Side-chain swaps in a nanobody against a CheY-like receiver

The target is a CheY-like receiver protein from Bacillales.

Target sequence: MAIAVVVNDEGIVTPIVEGTILRIIQQDHSVEDLRNPALDLTEGRRGATLRKAIELGATTFVAPPETFCELSYKKAQEEQISFINIPANQSFAQVAEQLKSGTIQQSNELPADEVVASAPVTK

Starting nanobody, numbered sequentially along the chain: DVQLVESGGGLVQPGGSLRLSCAYSGSVSTILIVDWYRQAPGKERELVAGIFDLFPNSADSTNYADSVKGRFTISRDSAKNTVYLQMNSLKPEDTAVYYCNAVAAGRAYLERYWGQGTQVTVSS

Predicted complex (target, then binder):
């Protein structure tokens, strides 16, 4: 098991496109903070960060509203990513407390109204 | 802040057993990982065993250094805020200062906390 989360410099969990740090917490107790790949891109931003997390072994992604677009959400489901759905503007410390207490749990789906439209694709 | 206090070290003969305890206090709800490290004289500090417990209803995630697998067992008592290291079939090469370490979610970044260590000596 490995958990991926995107945070900003203040430790707030953000949508993929808003945070500066991709944090990976692995079952072998390695914890790695990486520059969020989305910062270096103008397109495919959510997909790039998702792909990096999967490459590092992520099986679970912490997702406030708007973390995934339709395309990246479909890809995450195809890769059997579990989601930890949270409200906006929570710190990672708050998320950890809620997970430990059982207040929030993993899910295979996100609320449809929290998945944003993907950029149009034209032929 | 998280504070860690180790106990249970001592002198033991080869083949003997000891149980180390790491009691943690302070902001314990932010702890993600609790590990045991050890440092033998003239060597670098090395991971011995760790427990990753972010999901209270999941089986505890544990890992061990190859040199201790099958002999050492890490466990956690959440009600007592304590992590244990049961050390069986002890060998002279297990002689070291054993440190408890916690990784916790800080304000912006993960934070790592260390105890002061407890001496384990395996000698006849």
């Amino acid at each position: 098991m490995a958990i991926a989360v995107v945070v900003n410099d203040e430790g707030i969990v953000t949508p993929i496109v808003e945070g500066t740090i991709l944090r990976i917490i692995q079952q072998d107790h390695s914890v790695e903070d990486l520059r969020n790949p989305a910062l270096d891109l103008t397109e495919g931003r959510r997909g790039a960060t998702l792909r990096k997390a999967i490459e590092l072994g992520a099986t679970t992604f912490v997702a406030p509203p708007e973390t995934f677009c339709e395309l990246s959400y479909k890809k995450a489901q195809e890769e059997q990513i579990s989601f930890i759905n949270i409200p906006a503007n929570q710190s990672f410390a708050q998320v950890a407390e809620q997970l430990k207490s059982g207040t929030i749990q993993q899910s295979n789906e996100l609320p449809a109204d929290e998945v944003v439209a993907s950029a149009p694709v034209t032929k | 802040d998280v504070q860690l206090v180790e106990s249970g070290g001592g002198l033991v003969q080869p083949g003997g057993s000891l149980r180390l305890s790491c009691a943690y206090s302070g902001s314990v709800s932010t702890i993600l990982i609790v590990d045991w490290y050890r440092q033998a004289p003239g060597k670098e500090r090395e991971l011995v065993a760790g427990i990753f417990d972010l999901f209270p209803n999941s089986a505890d995630s544990t890992n061990y250094a190859d040199s201790v697998k099958g002999r050492f067992t890490i466990s956690r008592d959440s009600a007592k805020n304590t992590v244990y290291l049961q050390m069986n079939s002890l060998k002279p090469e297990d002689t070291a200062v054993y440190y408890c370490n916690a990784v916790a979610a800080g304000r912006a970044y993960l934070e790592r906390y260390w105890g002061q260590g407890t001496q384990v000596t395996v000698s006849s």

Every structure and outcome here comes from computation, and none from measurement.

The first candidate makes the swaps Phe52Leu/Ala105Val in the nanobody, and predicted binding is stronger. In CDR2, Leu52 gives up the ring's contacts with target Ile3 and Gln27, stays against Ile25 and His29, and adds a backbone hydrogen bond to that histidine. In CDR3, Val105 meets target Phe92, where alanine met Ala93. Valine's larger hydrophobic surface may suit this aromatic neighbour, though either swap could account for the gain. This becomes the working design.

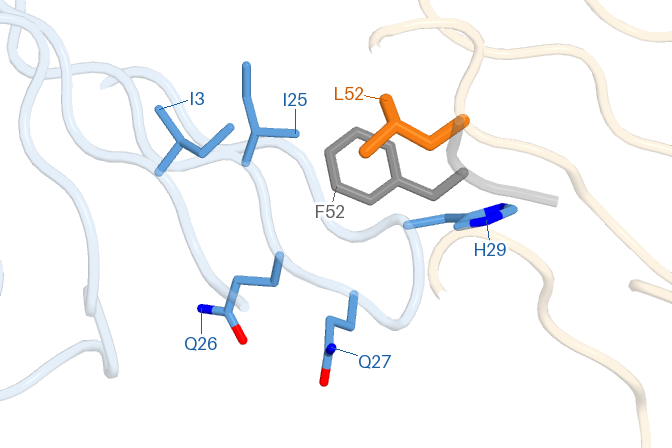
Phe52Leu beside target Ile3, Ile25, Gln27 and His29, with the old side chain gray, the new one orange and target residues blue. Dashes in these pictures mark polar contacts in a single prediction; some don't hold up in repeat predictions, and the text doesn't count them.

Leu52Phe/Arg107Pro/Ala108Pro brings a large predicted loss. The nanobody cannot be placed reliably, so there are no new contacts to read. Arg107 only grazed the target, but Ala108 lay against target Asp9 and Glu10 and made a backbone hydrogen bond to Arg23. Consecutive prolines may restrict CDR3 too severely, although the restored Phe52 could contribute.

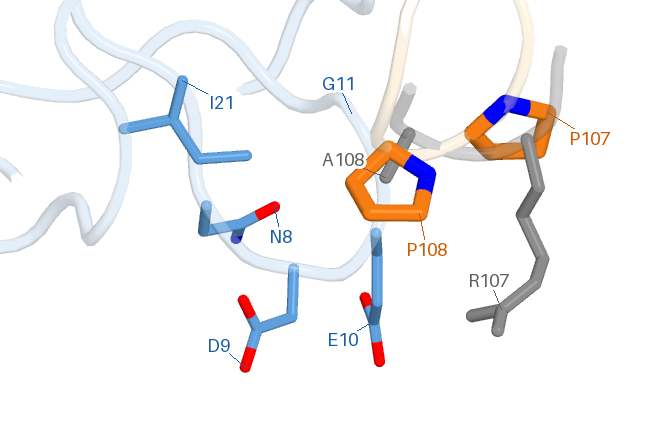
Arg107Pro and Ala108Pro near target Asp9, Glu10, Gly11 and Ile21.

With Thr30Ile/Leu32Ile/Asp53Glu, the nanobody is expected to be a stronger binder. Thr30 in CDR1 had no lasting contact, whereas Ile30 rests on Ala93, Ala96, Glu97 and Lys100 of a target helix. Ile32 loses leucine's contact with target Phe92, and Glu53 in CDR2 keeps aspartate's salt bridge to target Lys100. The new hydrophobic cover on the helix is a plausible source of the gain, but it is not tested alone here. All three swaps are carried forward.

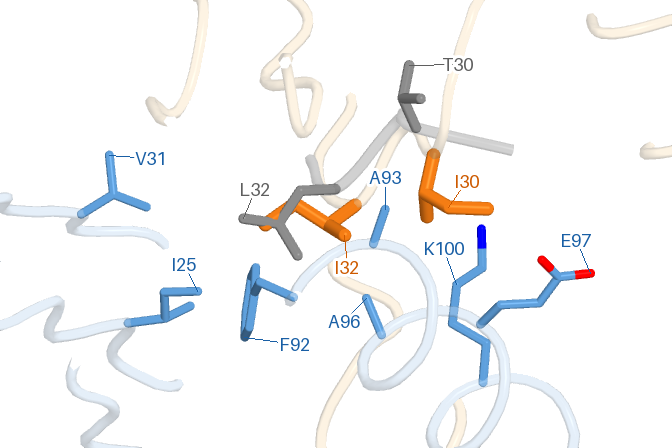
Thr30Ile and Leu32Ile with target Phe92, Ala93, Ala96, Glu97 and Lys100.

The single swap Ile30Trp makes predicted binding much weaker. Where isoleucine fitted along the helix, tryptophan only brushes target Glu97 and Lys100, and the nanobody's Ser61 loses its hydrogen bond to the backbone of target Gln27. Hydrophobicity alone seems insufficient here: the broad indole ring is probably too bulky to settle in.

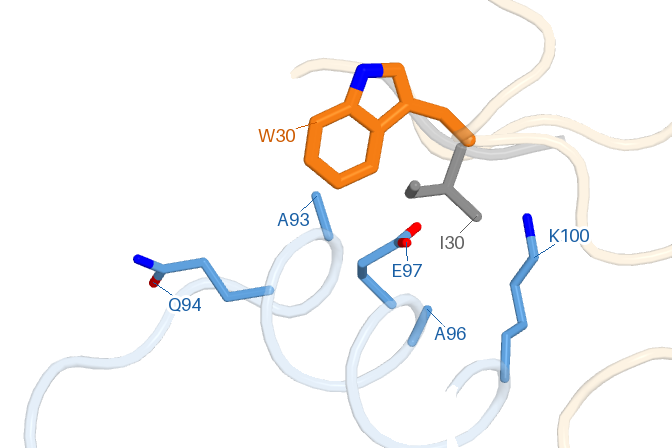
Ile30Trp beside target Ala93, Ala96, Glu97 and Lys100.

Leu110Asn, in CDR3, gives a large predicted loss. Leucine lay against target Arg23, Ile25 and Val31, all on strands, and the variant yields no dependable model of the complex. Asparagine is similar in size but polar, so it would likely pay for shedding water with little return from this largely hydrophobic patch.

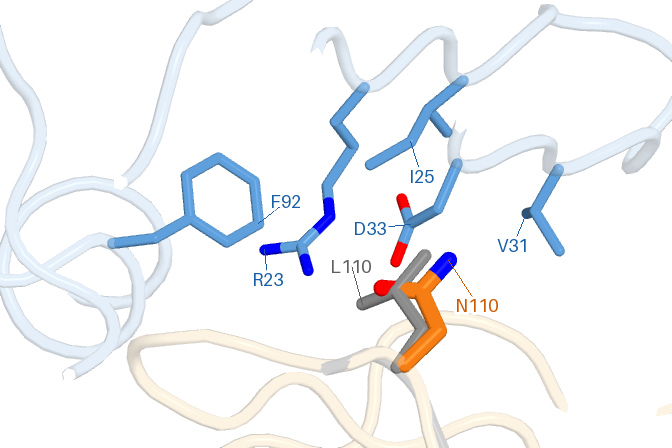
Leu110Asn laid onto the working design's pose, near target Arg23, Ile25, Val31 and Phe92.

The candidate Ile33Ser/Pro56His/Ala108Leu is expected to be a far weaker binder. It alters a contact in each CDR: Ile33 with target His29, Pro56 with target Leu99, and Ala108 with target Asp9 and Glu10. How the variant sits on the target is uncertain, and the loss cannot be assigned to any one swap.

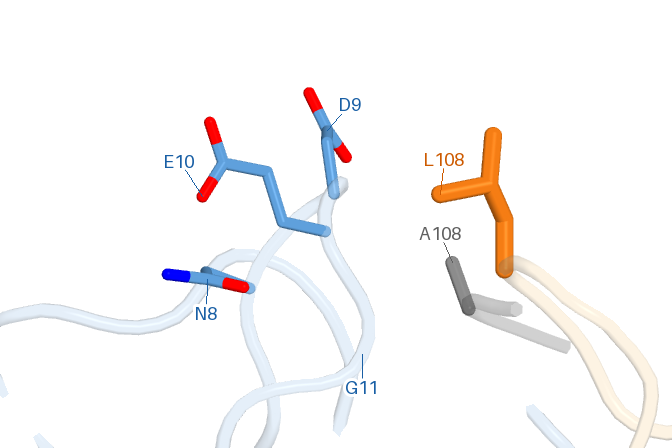
Ala108Leu with target Asn8, Asp9, Glu10 and Gly11.

For Ile32Leu/Leu52Tyr/Val105Ala, predicted binding is weaker. Tyr52 trades contact with target His29 for Gln26, Gln27 and Val31, and hydrogen-bonds to the target backbone at Gln26 and Ser30. Leu32 reaches target Val31 and Phe92, while Ala105 keeps Phe92 but loses Ala93. Meanwhile the Glu53 salt bridge breaks, and the nanobody's Leu54 and Pro56 leave target Ile3 and Leu99, respectively. One reading is that making room for tyrosine displaces the rest of CDR2, so new hydrogen bonds need not mean a net gain.

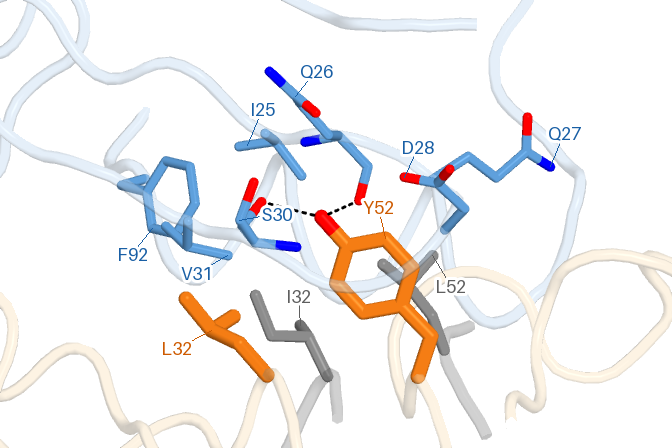
Leu52Tyr and Ile32Leu among target Gln26, Gln27, Ser30, Val31 and Phe92.

Phe55Leu/Ala108Pro/Leu110Ile results in a predicted loss. The ring of Phe55 in CDR2 spanned target Met1, Ala2, Ile3, Gln26 and Gln27, of which leucine retains only Met1. Ile110 holds target Arg23 and Val31 but misses Ile25. Pro108 keeps the backbone hydrogen bond to target Arg23 and exchanges Glu10 for Ile21. Reduced hydrophobic coverage at nanobody positions 55 and 110 is a reasonable explanation.

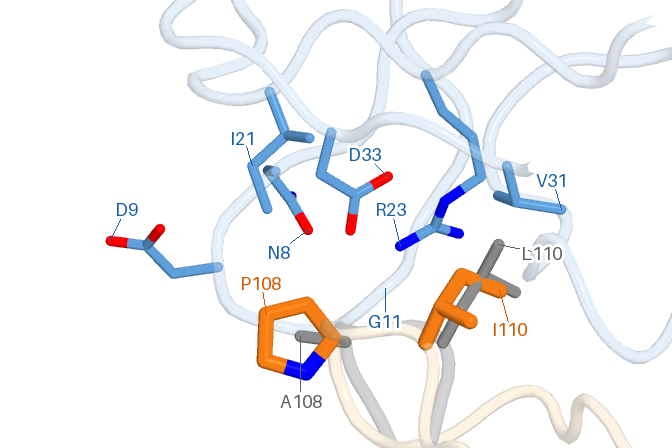
Ala108Pro and Leu110Ile with target Asp9, Ile21, Arg23 and Val31.

Asp35Leu/Pro56Tyr leaves predicted binding about the same. Leu35 in CDR1 cannot make aspartate's hydrogen bond to target His29, and the Glu53 salt bridge also goes. In return, Tyr56 lies along target Lys100, Ser101 and Gly102, and its backbone hydrogen-bonds to that of target Leu99. The changes appear to cancel, and neither swap is kept.

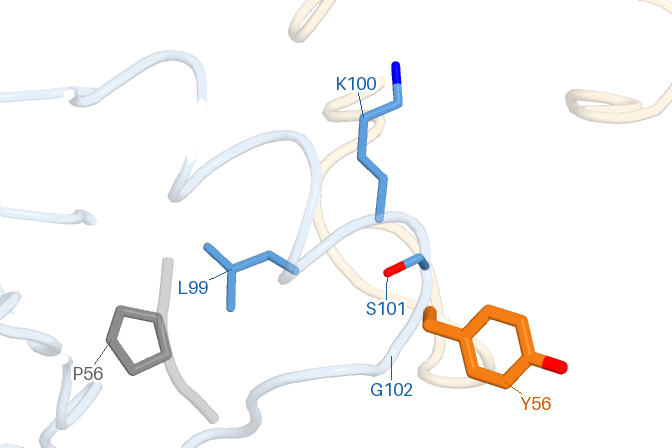
Pro56Tyr near target Leu99, Lys100, Ser101 and Gly102, with the old binder laid onto the new pose.

Ile51Gln, in CDR2, produces a predicted gain. Both side chains only skim target His29, so direct contact does not explain it. Elsewhere, the nanobody's Asp35, Phe55 and Leu110 gain packing against target His29, Gln106 and Phe92, respectively. Ile30 leaves target Ala93, Leu52 leaves target His29, and the Glu53 salt bridge opens. The swap may act by reseating the loops, and it joins the working design.

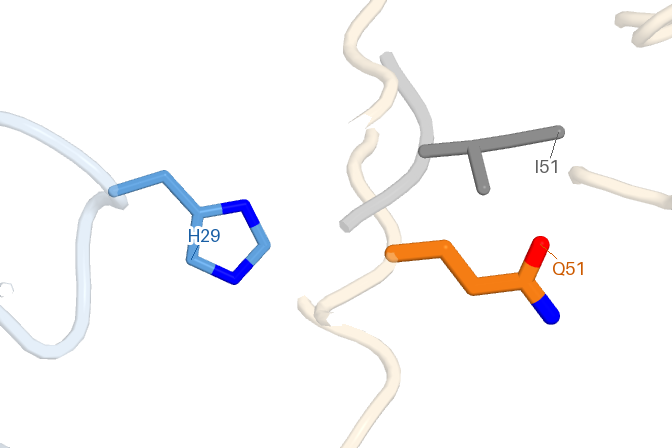
Ile51Gln beside target His29.

Leu54Asp/Arg112Asn is expected to be a much weaker binder. Leu54 sat against Ala96 and Leu99 of the target helix, and Arg112 in CDR3 hydrogen-bonded to the backbone of target His29. No trustworthy arrangement emerges for the variant. Aspartate would put a charge against a hydrophobic surface, and asparagine may be too short to reach arginine's partner, so either swap could be responsible.

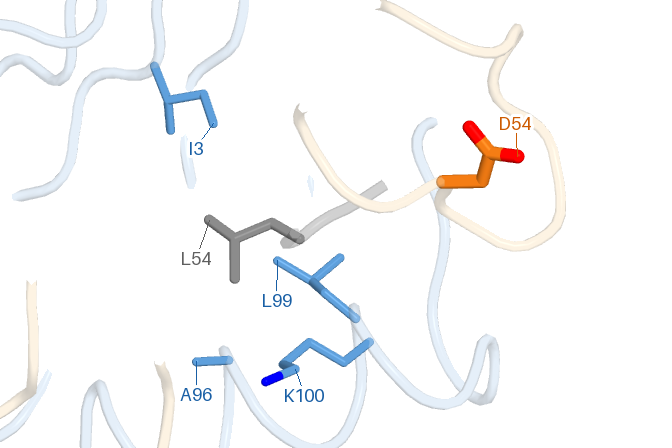
Leu54Asp laid onto the working design's pose, near target Ile3, Ala96, Leu99 and Lys100.

Val34Met/Ala108Gln/Tyr109Arg makes predicted binding stronger. Gln108 preserves the backbone hydrogen bond to target Arg23 and adds a hydrogen bond to the backbone of target Asp9. Arg109 replaces tyrosine's contact with target Ile21 by a salt bridge to target Asp33. Position 34 in CDR1 has no consistent contact before or after. The polar links from CDR3 are the likelier cause, though the swaps are not separated, and all three are kept.

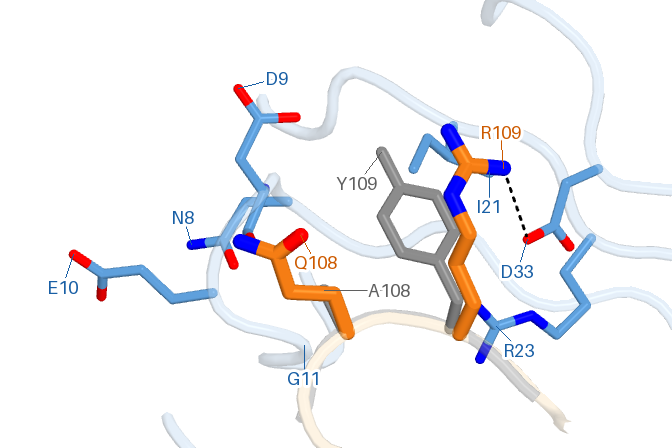
Ala108Gln and Tyr109Arg with target Asp9, Ile21, Arg23 and Asp33.

The candidate Gln51Ile/Gln108Ala shows a predicted loss. Ala108 still lies against target Asp9 and keeps the backbone link to Arg23, but its methyl group cannot replace glutamine's side-chain hydrogen bond. Position 51 remains at the edge of target His29, yet its neighbours shift. Phe55 leaves target Ile84, Leu99 and Gln106 and picks up Ala2, while Leu52 and Leu54 gain target His29 and Ile25, respectively. This fits an indirect role for Gln51 in positioning CDR2, and the missing hydrogen bond may add to the cost.

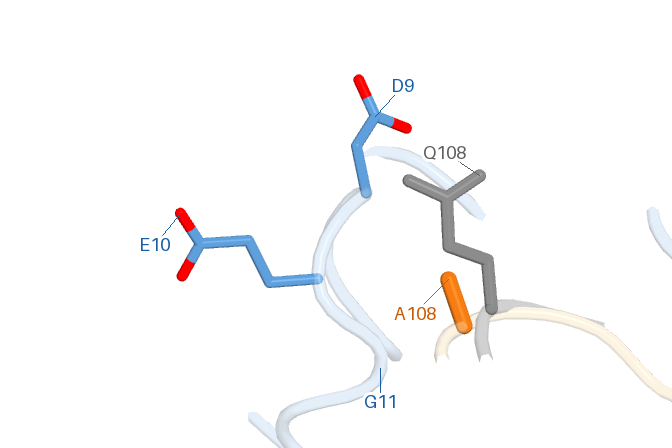
Gln108Ala beside target Asp9, Glu10 and Gly11.

Arg109Asp reverses a single charge, and predicted binding is far weaker. Aspartate finds a salt bridge of its own, to target Arg23, but sits close to target Asp33, the negative residue that arginine paired with. Next door, Gln108 loses its backbone hydrogen bond to target Arg23 and shifts its packing from Asp9 to Glu10. Repulsion and the disturbed loop probably outweigh the new pairing, so a charge is best judged against all its neighbours.

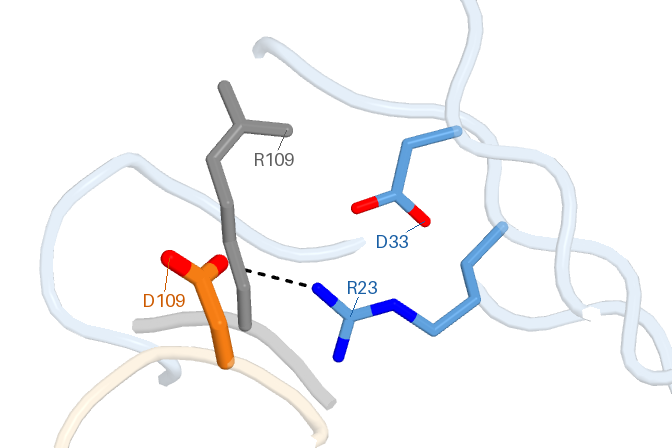
Arg109Asp with target Arg23 and Asp33.

Ile30Thr/Glu53Asp/Arg109Pro leads to a large predicted loss. Thr30 gives up isoleucine's contact with target Glu97 and only grazes Ala93. Pro109 loses the salt bridge to target Asp33 with nothing lasting in its place, and Gln108 loses its hydrogen bond to target Asp9. Asp53 restores a salt bridge to target Lys100, which glutamate was scarcely reaching, but this apparently does not make up for the losses in CDR1 and CDR3.

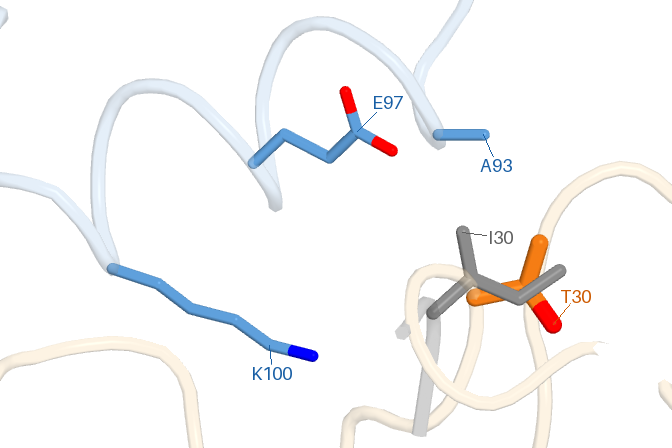
Ile30Thr near target Ala93, Glu97 and Lys100.

After Gly50Ser/Gln108Gly/Leu110Ile, the nanobody is expected to be a far weaker binder. Ser50 in CDR2 touches and hydrogen-bonds to target His29, but the nanobody's Asp35 loses those same interactions. Gly108 retains only the backbone hydrogen bond to target Arg23 and may loosen the loop. Ile110 misses target Ile25 and Phe92, both of which leucine reached. Isoleucine branches closer to the backbone, which may explain why it covers less of this patch in both candidates that carry it, though its share of the loss is unknown.

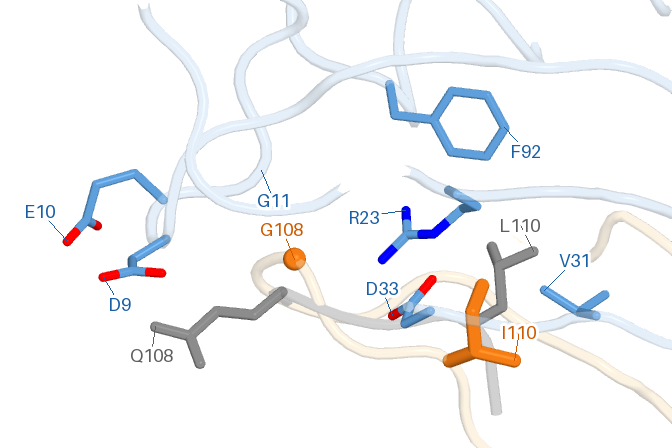
Leu110Ile and Gln108Gly among target Asp9, Arg23, Val31 and Phe92.

With Leu54Ile/Val103Met/Arg107Ser, predicted binding is weaker. Ile54 keeps target Ala96 and Leu99 and adds Lys100, which the nanobody's Pro56 no longer touches. In CDR3, Met103 settles against target Val31, which valine only skimmed, and Ser107 stays as peripheral as arginine was. These contacts do not account for the loss.

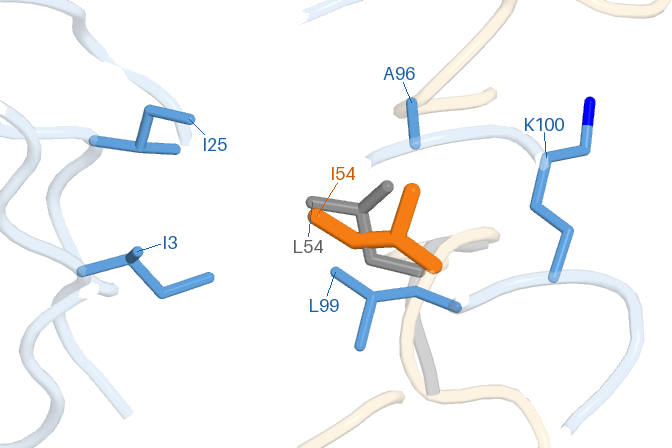
Leu54Ile beside target Ala96, Leu99 and Lys100.

Ile33Pro/Arg109Tyr gives a large predicted loss. It replaces the CDR1 side chain resting on target His29 and removes the charge paired with target Asp33, and the resulting complex is too uncertain to interpret. Earlier working designs were placed on the target with Tyr109, which casts suspicion on Pro33. Proline lacks a backbone hydrogen-bond donor and might distort CDR1.

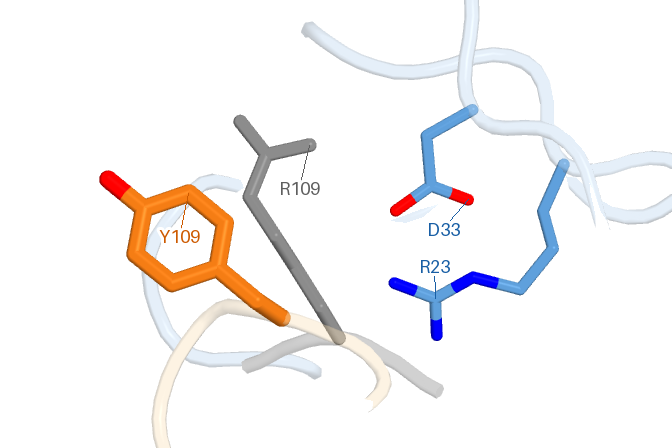
Arg109Tyr near target Arg23 and Asp33.

The best design overall carries Thr30Ile/Leu32Ile/Val34Met/Ile51Gln/Phe52Leu/Asp53Glu/Ala105Val/Ala108Gln/Tyr109Arg. It is expected to be a far stronger binder than the starting nanobody, and its interface is modelled with confidence.

Final sequence: DVQLVESGGGLVQPGGSLRLSCAYSGSVSIIIIMDWYRQAPGKERELVAGQLELFPNSADSTNYADSVKGRFTISRDSAKNTVYLQMNSLKPEDTAVYYCNAVAVGRQRLERYWGQGTQVTVSS

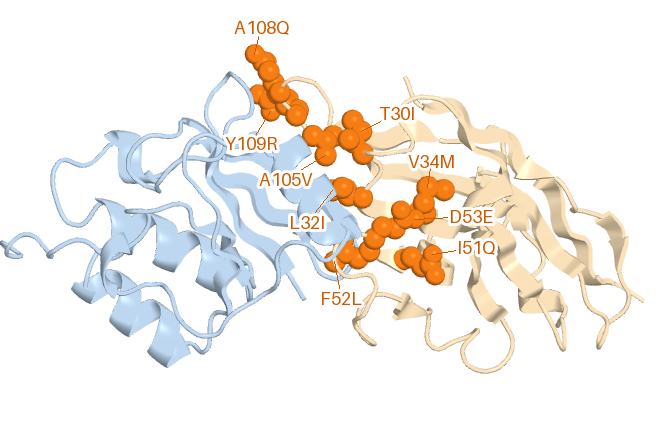
The whole final complex, with the target pale blue, the nanobody pale orange and side chains that differ from the start as orange spheres.

Against this target, the predictions favor well-fitted hydrophobic side chains from all three nanobody loops. Leu110 covers target Arg23, Ile25, Val31 and Phe92, while Phe55 spans target Met1, Ile3, Ile84, Leu99 and Gln106. Modest aliphatic residues, Ile30, Leu54 and Val105, line the target helix, and Ile33 rests on target His29.

Around these, the predictions favor a positive charge at nanobody position 109 facing target Asp33, a glutamine at 108 that can hydrogen-bond to the backbone of target Asp9, and a glutamine at 51, whose benefit seems indirect. The clearest things to avoid, each tested alone, are a bulky ring at 30, a polar residue at 110 and a negative charge at 109. Candidates with several swaps argue more tentatively against a charge at 54, a smaller side chain at 55, isoleucine at 110, and prolines at 33 or 107 to 109.